The target is a cupin domain-containing protein from Streptomyces.

Target sequence: MLPGFSVTSAHDVQATTLNGGLITVKTIKEATPQDPSVIQEYFMAPGADAGEDPHHEVEILYILEGDFHDGEQVWPAGSVISGQPGSVHYPSSASGCRFLAVFPNGMGEAA

Starting antibody Fv, numbered sequentially along each chain: VH: EVQLVESGGGLVQPGGSLRLSCAASEFTIGDLSLSWVRQAPGKGLEWVSVIDSGGSTQYADSVKGRFTISRDNSKNTLYLQMNSLRAEDTGVYYCARELSGAFLYWGQGTLVTVSS VL: DIQMTQSPSSLSASVGDRVTITCQASQDISNYFNWYQQKPGKAPKLLIFDVDIQYTGVPSRFSASGSGTDFTFTISSLQPEDIATYYCHQFYSSPWTFGQGTRLEIK

Structure prediction before any mutation:
């Protein structure tokens, strides 16, 4: 391991579930005092619906696979969606999708 | 509710050809990853082919060169063109939506019988 | 090709029994591994993905574990509706392969 570097594979991360089991989340990078960023991998089964999802911090989504519906339109794999603090979207997926969520300034987990 | 419905199965002679269709409803197949999986009578599951989000295709060795997976987004339909059919190709053919290696949902299958 | 070997090939158990099925890969496949259930006359259904994550709607009595080459699937208290054939599946490398199946019956 190179000095100052750490590596975590999503395959080694314990998942948690949301939305009655329709949404699975793996936190690949957790916030630390030295680096507040958080990286999560999301799996949305067909029919997953997160409902209203307000953001208190910057959130950057990268759609890895499948279709992500934001409440107004569908974004395919390869899309990057940037949400500013105070923004709201309504994530769902009819076909199922997988995406990366990056919180450069953390999620507010210190609270 | 999302659904996949296979059709086009039937009885065909060895050396013959058959084209299977898998129609999707309540979602758009677009560039989603989709597979064909088959099951010989009384036997286990065998992955046959996949078309991935980039349009790349992969095939099991047993069908490589004889089968072609494709899709037509205007018809929201996945296809499997099966040529040079052999008796060992007999079975129920399922289409399945794949996400990150998991077959999330499957059609009910269509029976292909290759027999003299 | 990666061969997946399930044990046992078939079994009978009573309602309420704990059932365990194992699957062994012919090489290290990390966590690129799923379990499926196929009831008689029906299409397969996903039960557990990425080794140990229950798919939505799967009863809590179904669980799984493992990594690398050795994987285990457990039904903690067998129910009559669990009559099915169970398949393990690797997606580490093409061609993707299934185990030969484990046929489970209630006795």
């Amino acid at each position: 391991m190179l000095p100052g570097f750490s590596v975590t594979s999503a395959h080694d991360v314990q998942a948690t579930t949301l939305n009655g089991g329709l949404i699975t989340v793996k936190t690949i990078k957790e916030a630390t005092p030295q680096d507040p960023s958080v990286i999560q991998e999301y799996f949305m089964a067909p029919g997953a619906d997160a409902g209203e999802d307000p953001h208190h911090e910057v959130e950057i989504l990268y759609i890895l696979e499948g279709d992500f519906h934001d409440g107004e339109q569908v974004w395919p794999a390869g899309s990057v969606i940037s949400g500013q603090p105070g923004s709201v979207h309504y994530p769902s997926s009819a076909s199922g999708c997988r995406f990366l969520a990056v919180f450069p300034n953390g999620m507010g987990e210190a609270a | 509710e999302v659904q996949l419905v296979e059709s086009g199965g039937g009885l065909v002679q060895p050396g013959g050809s058959l084209r299977l269709s898998c129609a999707a409803s309540e979602f758009t197949i677009g560039d989603l990853s989709l597979s064909w999986v088959r099951q010989a009578p009384g036997k286990g599951l065998e992955w046959v082919s996949v078309i991935d989000s980039g349009g790349s295709t992969q095939y099991a060795d047993s069908v490589k060169g004889r089968f072609t997976i494709s899709r037509d987004n205007s018809k929201n339909t996945l296809y499997l063109q099966m040529n040079s059919l052999r008796a060992e190709d007999t079975g129920v053919y399922y289409c399945a939506r794949e996400l990150s290696g998991a077959f999330l949902y499957w059609g009910q299958g269509t029976l292909v019988t290759v027999s003299s | 090709d990666i061969q997946m070997t399930q044990s046992p090939s078939s079994l009978s158990a009573s309602v309420g029994d704990r059932v365990t099925i194992t699957c062994q890969a012919s090489q290290d496949i990390s966590n690129y591994f799923n379990w499926y259930q196929q009831k008689p006359g029906k299409a397969p259904k996903l039960l557990i993905f990425d080794v140990d994550i229950q798919y939505t709607g799967v009863p809590s009595r179904f669980s799984a574990s493992g990594s690398g080459t050795d994987f285990t699937f457990t039904i903690s208290s067998l129910q009559p509706e669990d009559i099915a054939t169970y398949y393990c599946h690797q997606f580490y490398s093409s061609p993707w392969t299934f185990g030969q199946g484990t046929r489970l019956e209630i006795k």

All structures and effects described here come from computer prediction, and none has been confirmed by experiment.

## Variant 1

The swaps are heavy-chain L99M + L104I and light-chain Y32D. In CDR-H3, L99 rests against target F43, E65, G96 and C97, and L104 against target F43 and P46. Light-chain Y32 hydrogen-bonds to target H11. Together the swaps leave predicted binding about the same, so the starting design remains the parent sequence.

Heavy-chain M99 keeps the leucine's contacts, while I104 retains target P46 but loses F43. Light-chain D32 only grazes target H11. Conserving hydrophobic character in CDR-H3 probably preserves the fit, and the tyrosine's hydrogen bond seems dispensable.

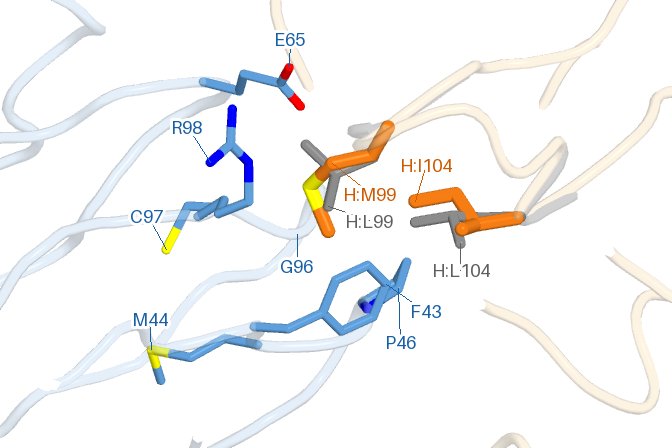
Heavy-chain L99M + L104I near target F43, P46 and E65, with old side chains gray, new ones orange and target residues blue. These views use one predicted model apiece and draw its polar contacts as dashes; the description keeps to bonds found in a majority of the models.

## Variant 2

Next come heavy-chain F27H + L99S and light-chain Y32H. Heavy-chain F27 contacts target S95, heavy-chain L99 lies beside target F43, and light-chain Y32 engages target H11. Set against the parent sequence, predicted affinity comes out far behind.

The variant cannot be placed reliably on the target. Serine is much smaller and more polar than leucine or methionine, so lost packing at heavy-chain 99 is a plausible cause, though either histidine could contribute.

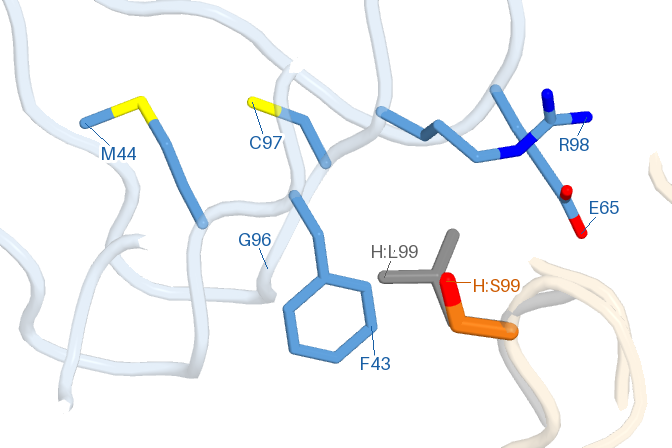
Heavy-chain L99S overlaid on the parent pose, near target F43, E65 and C97.

## Variant 3

This variant combines heavy-chain L32A + Y105W with light-chain Y55F. Heavy-chain L32 touches target G66, heavy-chain Y105 touches target P46, and light-chain Y55 lies against target F43 and A45. Predicted affinity is much lower than for the parent sequence.

No dependable binding geometry emerges. The swaps shrink an aliphatic group, enlarge a ring and remove a hydroxyl, and their effects cannot be separated. Keeping a position aromatic may not be enough to keep its fit.

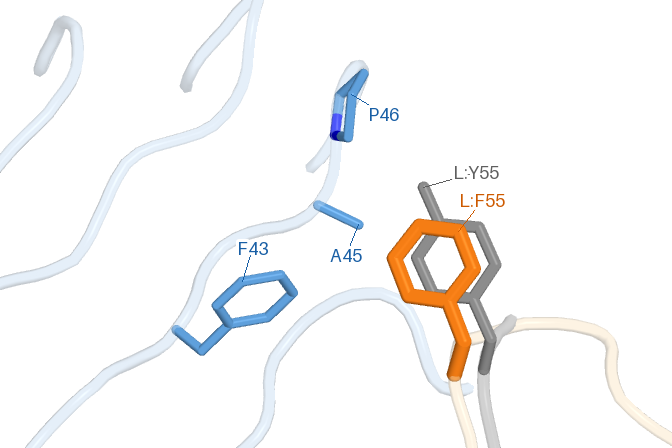
Light-chain Y55F beside target F43, A45 and P46.

## Variant 4

The swaps are heavy-chain T28R + L104K. T28 has no consistent target contact, whereas L104 sits against target F43 and P46. The mutant is predicted to bind far less avidly than the parent sequence.

Its position on the target is uncertain. Lysine would bring a charge to a nonpolar surface that accepts leucine or isoleucine, making it the likelier culprit, but the arginine is not tested separately.

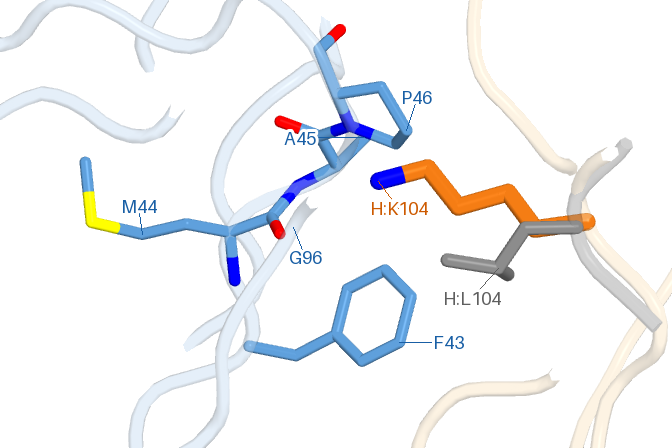
Heavy-chain L104K overlaid on the parent pose, near target F43, A45 and P46.

## Variant 5

Here heavy-chain E26N + L104I join light-chain N31L. Heavy-chain E26 brushes target A94, heavy-chain L104 meets target F43 and P46, and light-chain N31 hydrogen-bonds to the backbone of target H11. The swaps render the binder less potent in the prediction.

The modelled complex is too uncertain to assign contacts. Heavy-chain L104I was tolerated in variant 1, so suspicion shifts toward the other swaps. Light-chain L31, for instance, has no side-chain group that can hydrogen-bond.

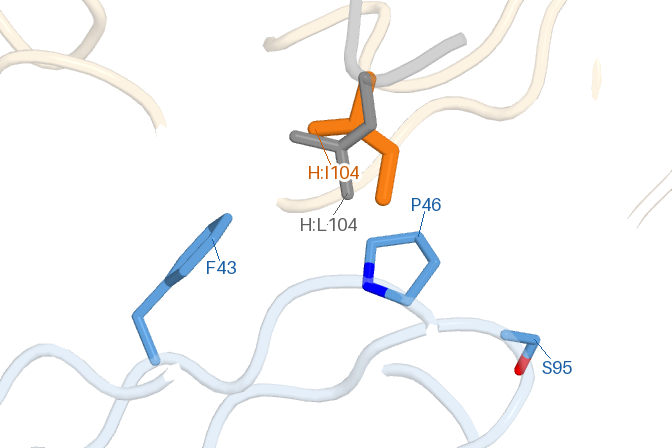
Heavy-chain L104I near target F43, P46 and S95.

## Variant 6

Heavy-chain F27V is paired with light-chain N31T + T56S. The original residues contact target S95, H11 and L22, respectively. Predicted affinity comes out about even with the parent sequence, which is retained.

Each replacement keeps its partner, and light-chain T31 still hydrogen-bonds to target H11. Heavy-chain L32 shifts from target G66 to S95. These sites apparently accept smaller side chains of similar polarity.

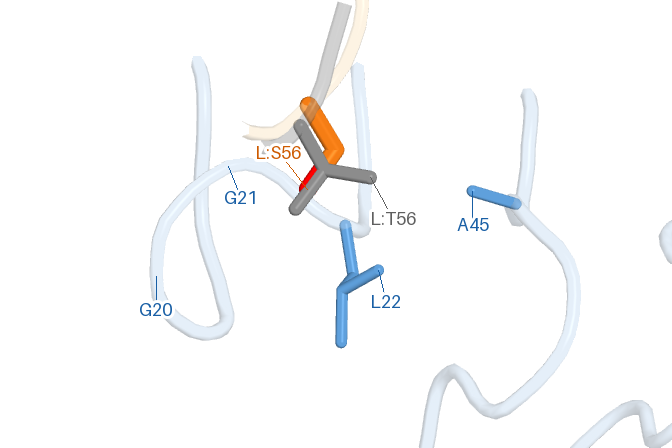
Light-chain T56S near target G20, G21 and L22.

## Variant 7

The single swap is heavy-chain R97H, in CDR-H3. The arginine hydrogen-bonds to the backbone of target S95 and G96. Predicted affinity is similar to that of the parent sequence, and the swap is not kept.

The histidine holds the bond to target S95 but gives up G96, while light-chain D50 gains a salt bridge to target R98. These changes may offset each other, and arginine itself appears not to be essential.

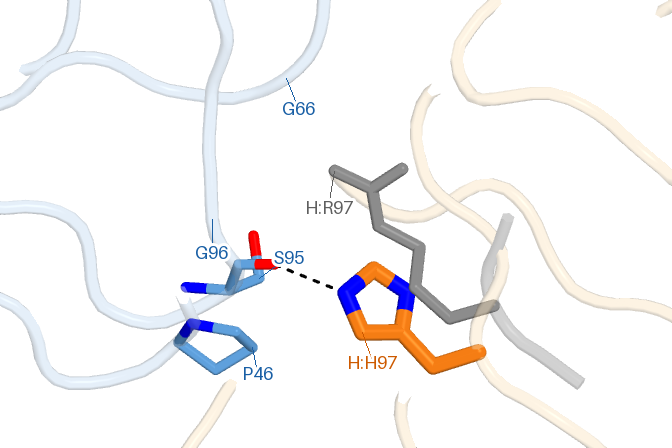
Heavy-chain R97H beside target S95 and G96.

## Variant 8

The swaps are heavy-chain G30E + A102I and light-chain D52N. Neither heavy-chain residue contacts the target consistently, and light-chain D52 only skims target Q14. The mutant is expected to bind more avidly than the parent sequence, and all three swaps carry forward.

None of the new side chains makes a lasting target contact, so contacts do not explain the gain. An indirect effect on loop shape is possible, but no single swap can be credited.

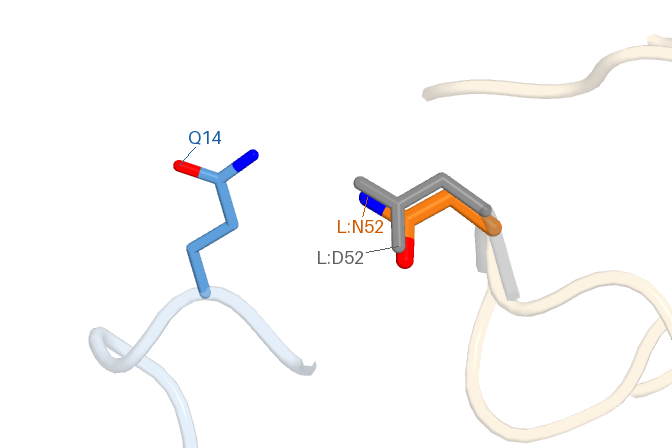
Light-chain D52N near target Q14.

## Variant 9

This variant carries heavy-chain L32F + R97K and light-chain I53Q. Heavy-chain L32 contacts target G66, heavy-chain R97 hydrogen-bonds to target S95 and G96, and light-chain I53 lies against target A15 and T24. The swaps render the binder far less potent in the prediction.

No trustworthy pose results. Phenylalanine may crowd the target's G66 loop, lysine keeps the charge but changes the hydrogen-bond geometry, and glutamine makes an aliphatic contact polar. Any of these could matter.

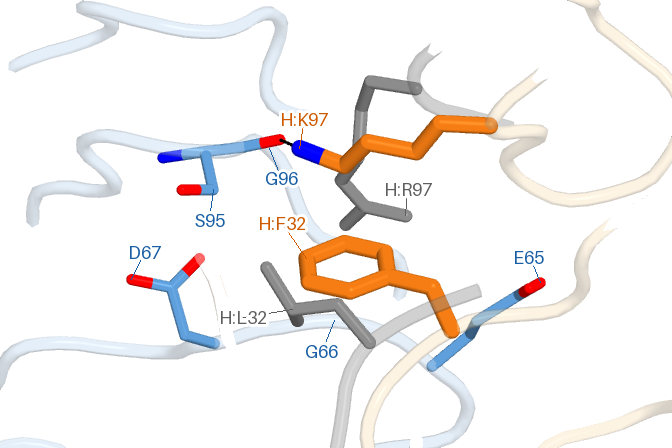
Heavy-chain L32F + R97K near target E65, G66, S95 and G96.

## Variant 10

Heavy-chain L99N accompanies light-chain F49R + T56F. Heavy-chain L99 and the light-chain framework residue F49 both press against target F43. Light-chain T56 touches target L22 and hydrogen-bonds to the backbone of target G20. Predicted affinity falls far behind that of the parent sequence.

The prediction finds no settled arrangement. Surrounding target F43 with polar and charged groups probably removes favorable hydrophobic packing. Light-chain F56 is also much bulkier than the threonine or serine accepted there.

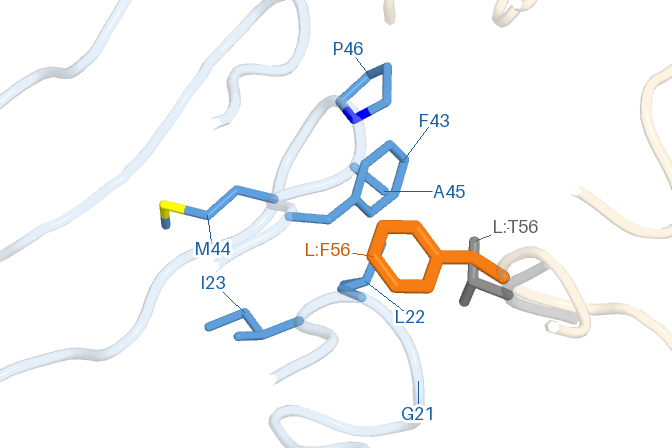
Light-chain T56F overlaid on the parent pose, near target G21, L22 and F43.

## Variant 11

The swaps are heavy-chain S100R + L104I and light-chain F49L. Heavy-chain S100 hydrogen-bonds to target E65 and R98, while heavy-chain L104 and light-chain F49 both contact target F43. Predicted affinity is much lower than for the parent sequence.

The new contacts cannot be read reliably. A long, positive arginine might crowd or repel target R98, despite the acidic E65 nearby. The other swaps could also loosen the packing around target F43.

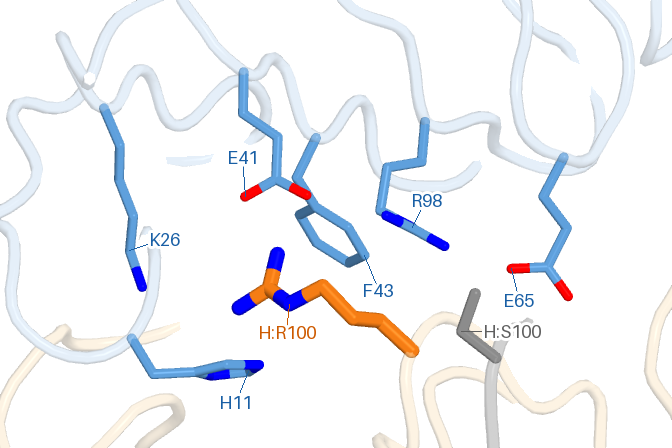
Heavy-chain S100R near target K26, E41, E65 and R98.

## Variant 12

Here heavy-chain L99Y + L104N combine with light-chain N31Q. Both leucines contact target F43, and light-chain N31 rests against target H11. The mutant is predicted to bind far less avidly than the parent sequence.

Its placement is unresolved. Tyrosine may be too large for heavy-chain 99, and asparagine too polar for heavy-chain 104. That would fit the earlier preference for medium-sized hydrophobic residues at both sites, though the glutamine may contribute.

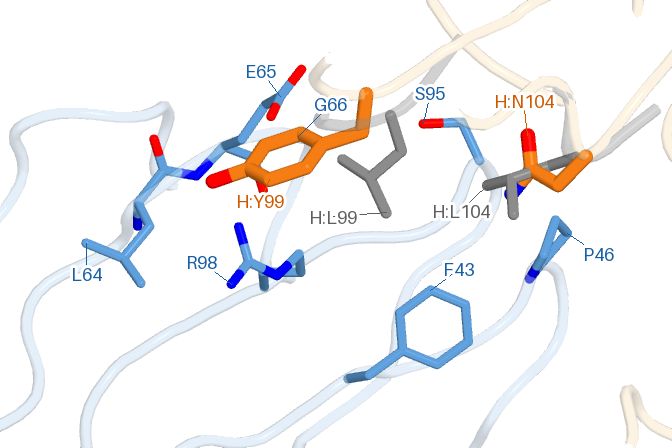
Heavy-chain L99Y + L104N overlaid on the parent pose, near target F43, P46 and E65.

## Variant 13

The swaps are heavy-chain E98D and light-chain N31G. Heavy-chain E98 sits close to target E65, another negative charge, and light-chain N31 contacts target H11. The pair renders the binder more potent in the prediction, and both swaps enter the parent sequence.

Heavy-chain D98 now has little contact with target E65, and light-chain G31 little with target H11. Heavy-chain Y105 gains a hydrogen bond to the backbone of target S95. Target R98 loses heavy-chain S100 but forms a salt bridge with light-chain D50. The shorter acid plausibly eases repulsion, although the glycine may share the credit.

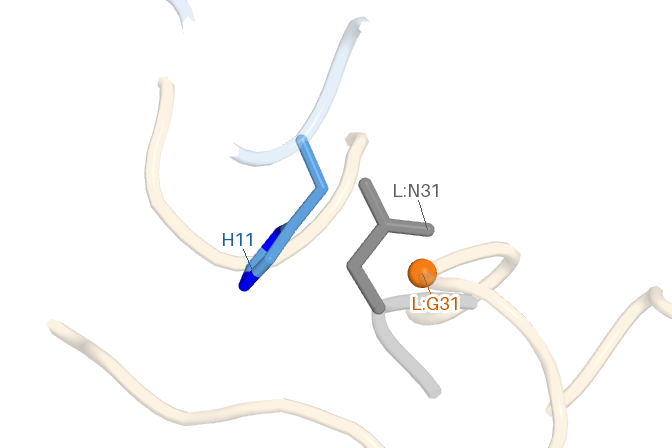
Light-chain N31G beside target H11.

## Variant 14

The single swap is light-chain V51A, at a CDR-L2 position with no regular target contact. Predicted affinity comes out ahead of the parent sequence, and the swap is kept.

The alanine makes no persistent contact either. The gain belongs to this swap, but contacts do not explain it. A smaller side chain may help settle the loop bearing light-chain D50 and I53.

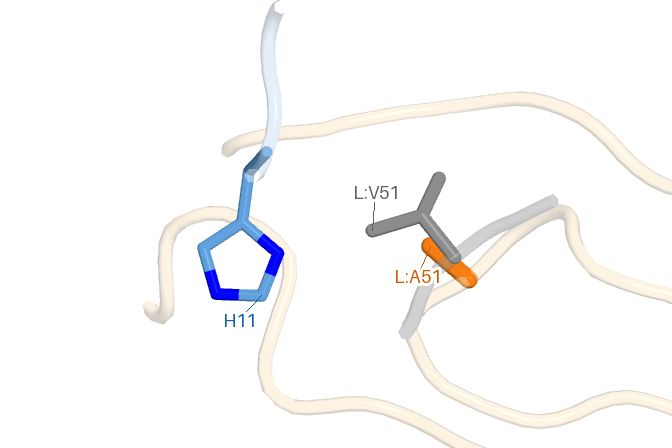
Light-chain V51A with target H11.

## Variant 15

The swap is heavy-chain L32T, replacing the CDR-H1 leucine that touches target G66. Predicted affinity is similar, so the parent sequence stands.

The threonine only grazes target S95. Heavy-chain S33 gains a hydrogen bond to target E65, while heavy-chain D31 loses target P76. This looks like an even trade, suggesting that the leucine's contact is replaceable.

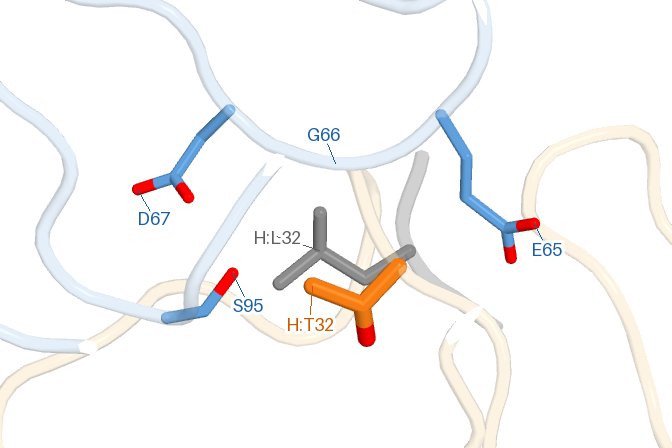
Heavy-chain L32T near target E65, G66 and S95.

## What the predictions favor

The best design is variant 14, carrying heavy-chain G30E + E98D + A102I and light-chain N31G + V51A + D52N. It is predicted to bind far better than the start, with moderate confidence in the modelled interface.

Final sequence: VH: EVQLVESGGGLVQPGGSLRLSCAASEFTIEDLSLSWVRQAPGKGLEWVSVIDSGGSTQYADSVKGRFTISRDNSKNTLYLQMNSLRAEDTGVYYCARDLSGIFLYWGQGTLVTVSS VL: DIQMTQSPSSLSASVGDRVTITCQASQDISGYFNWYQQKPGKAPKLLIFDANIQYTGVPSRFSASGSGTDFTFTISSLQPEDIATYYCHQFYSSPWTFGQGTRLEIK

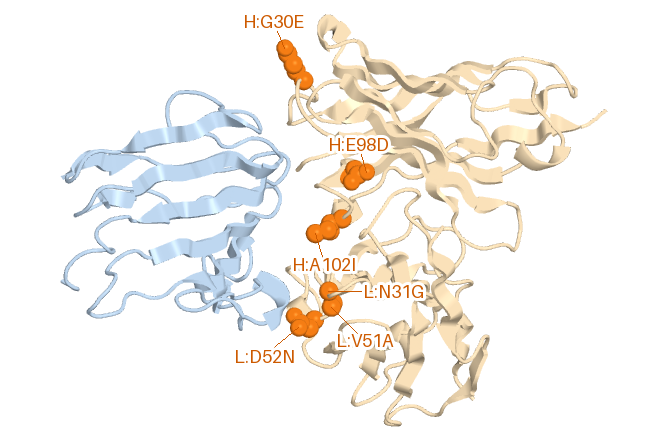
The final complex, with the target pale blue, the binder pale orange and side chains changed from the start as orange spheres.

The predictions favor a hydrophobic core around target F43 and P46. Heavy-chain 99 and 104 suit medium-sized nonpolar side chains, flanked by aromatic heavy-chain Y105 and light-chain F49 and Y55. Light-chain I53 covers target A15 and T24, and a small polar residue at light-chain 56 suits target L22.

Around this core, the favored design pairs opposite charges: heavy-chain R97 with target E65, and light-chain D50 with target R98. Heavy-chain R97 and Y105 also hydrogen-bond to the target backbone at S95. The retained swaps lie at the margins or out of contact, and favor a shorter acid at heavy-chain 98 and small residues at light-chain 31 and 51.

The predictions argue against polar or charged groups facing target F43, and against much larger side chains at heavy-chain 32, 99 and 100 or light-chain 56. These cautions come from combined swaps, so each remains an inference.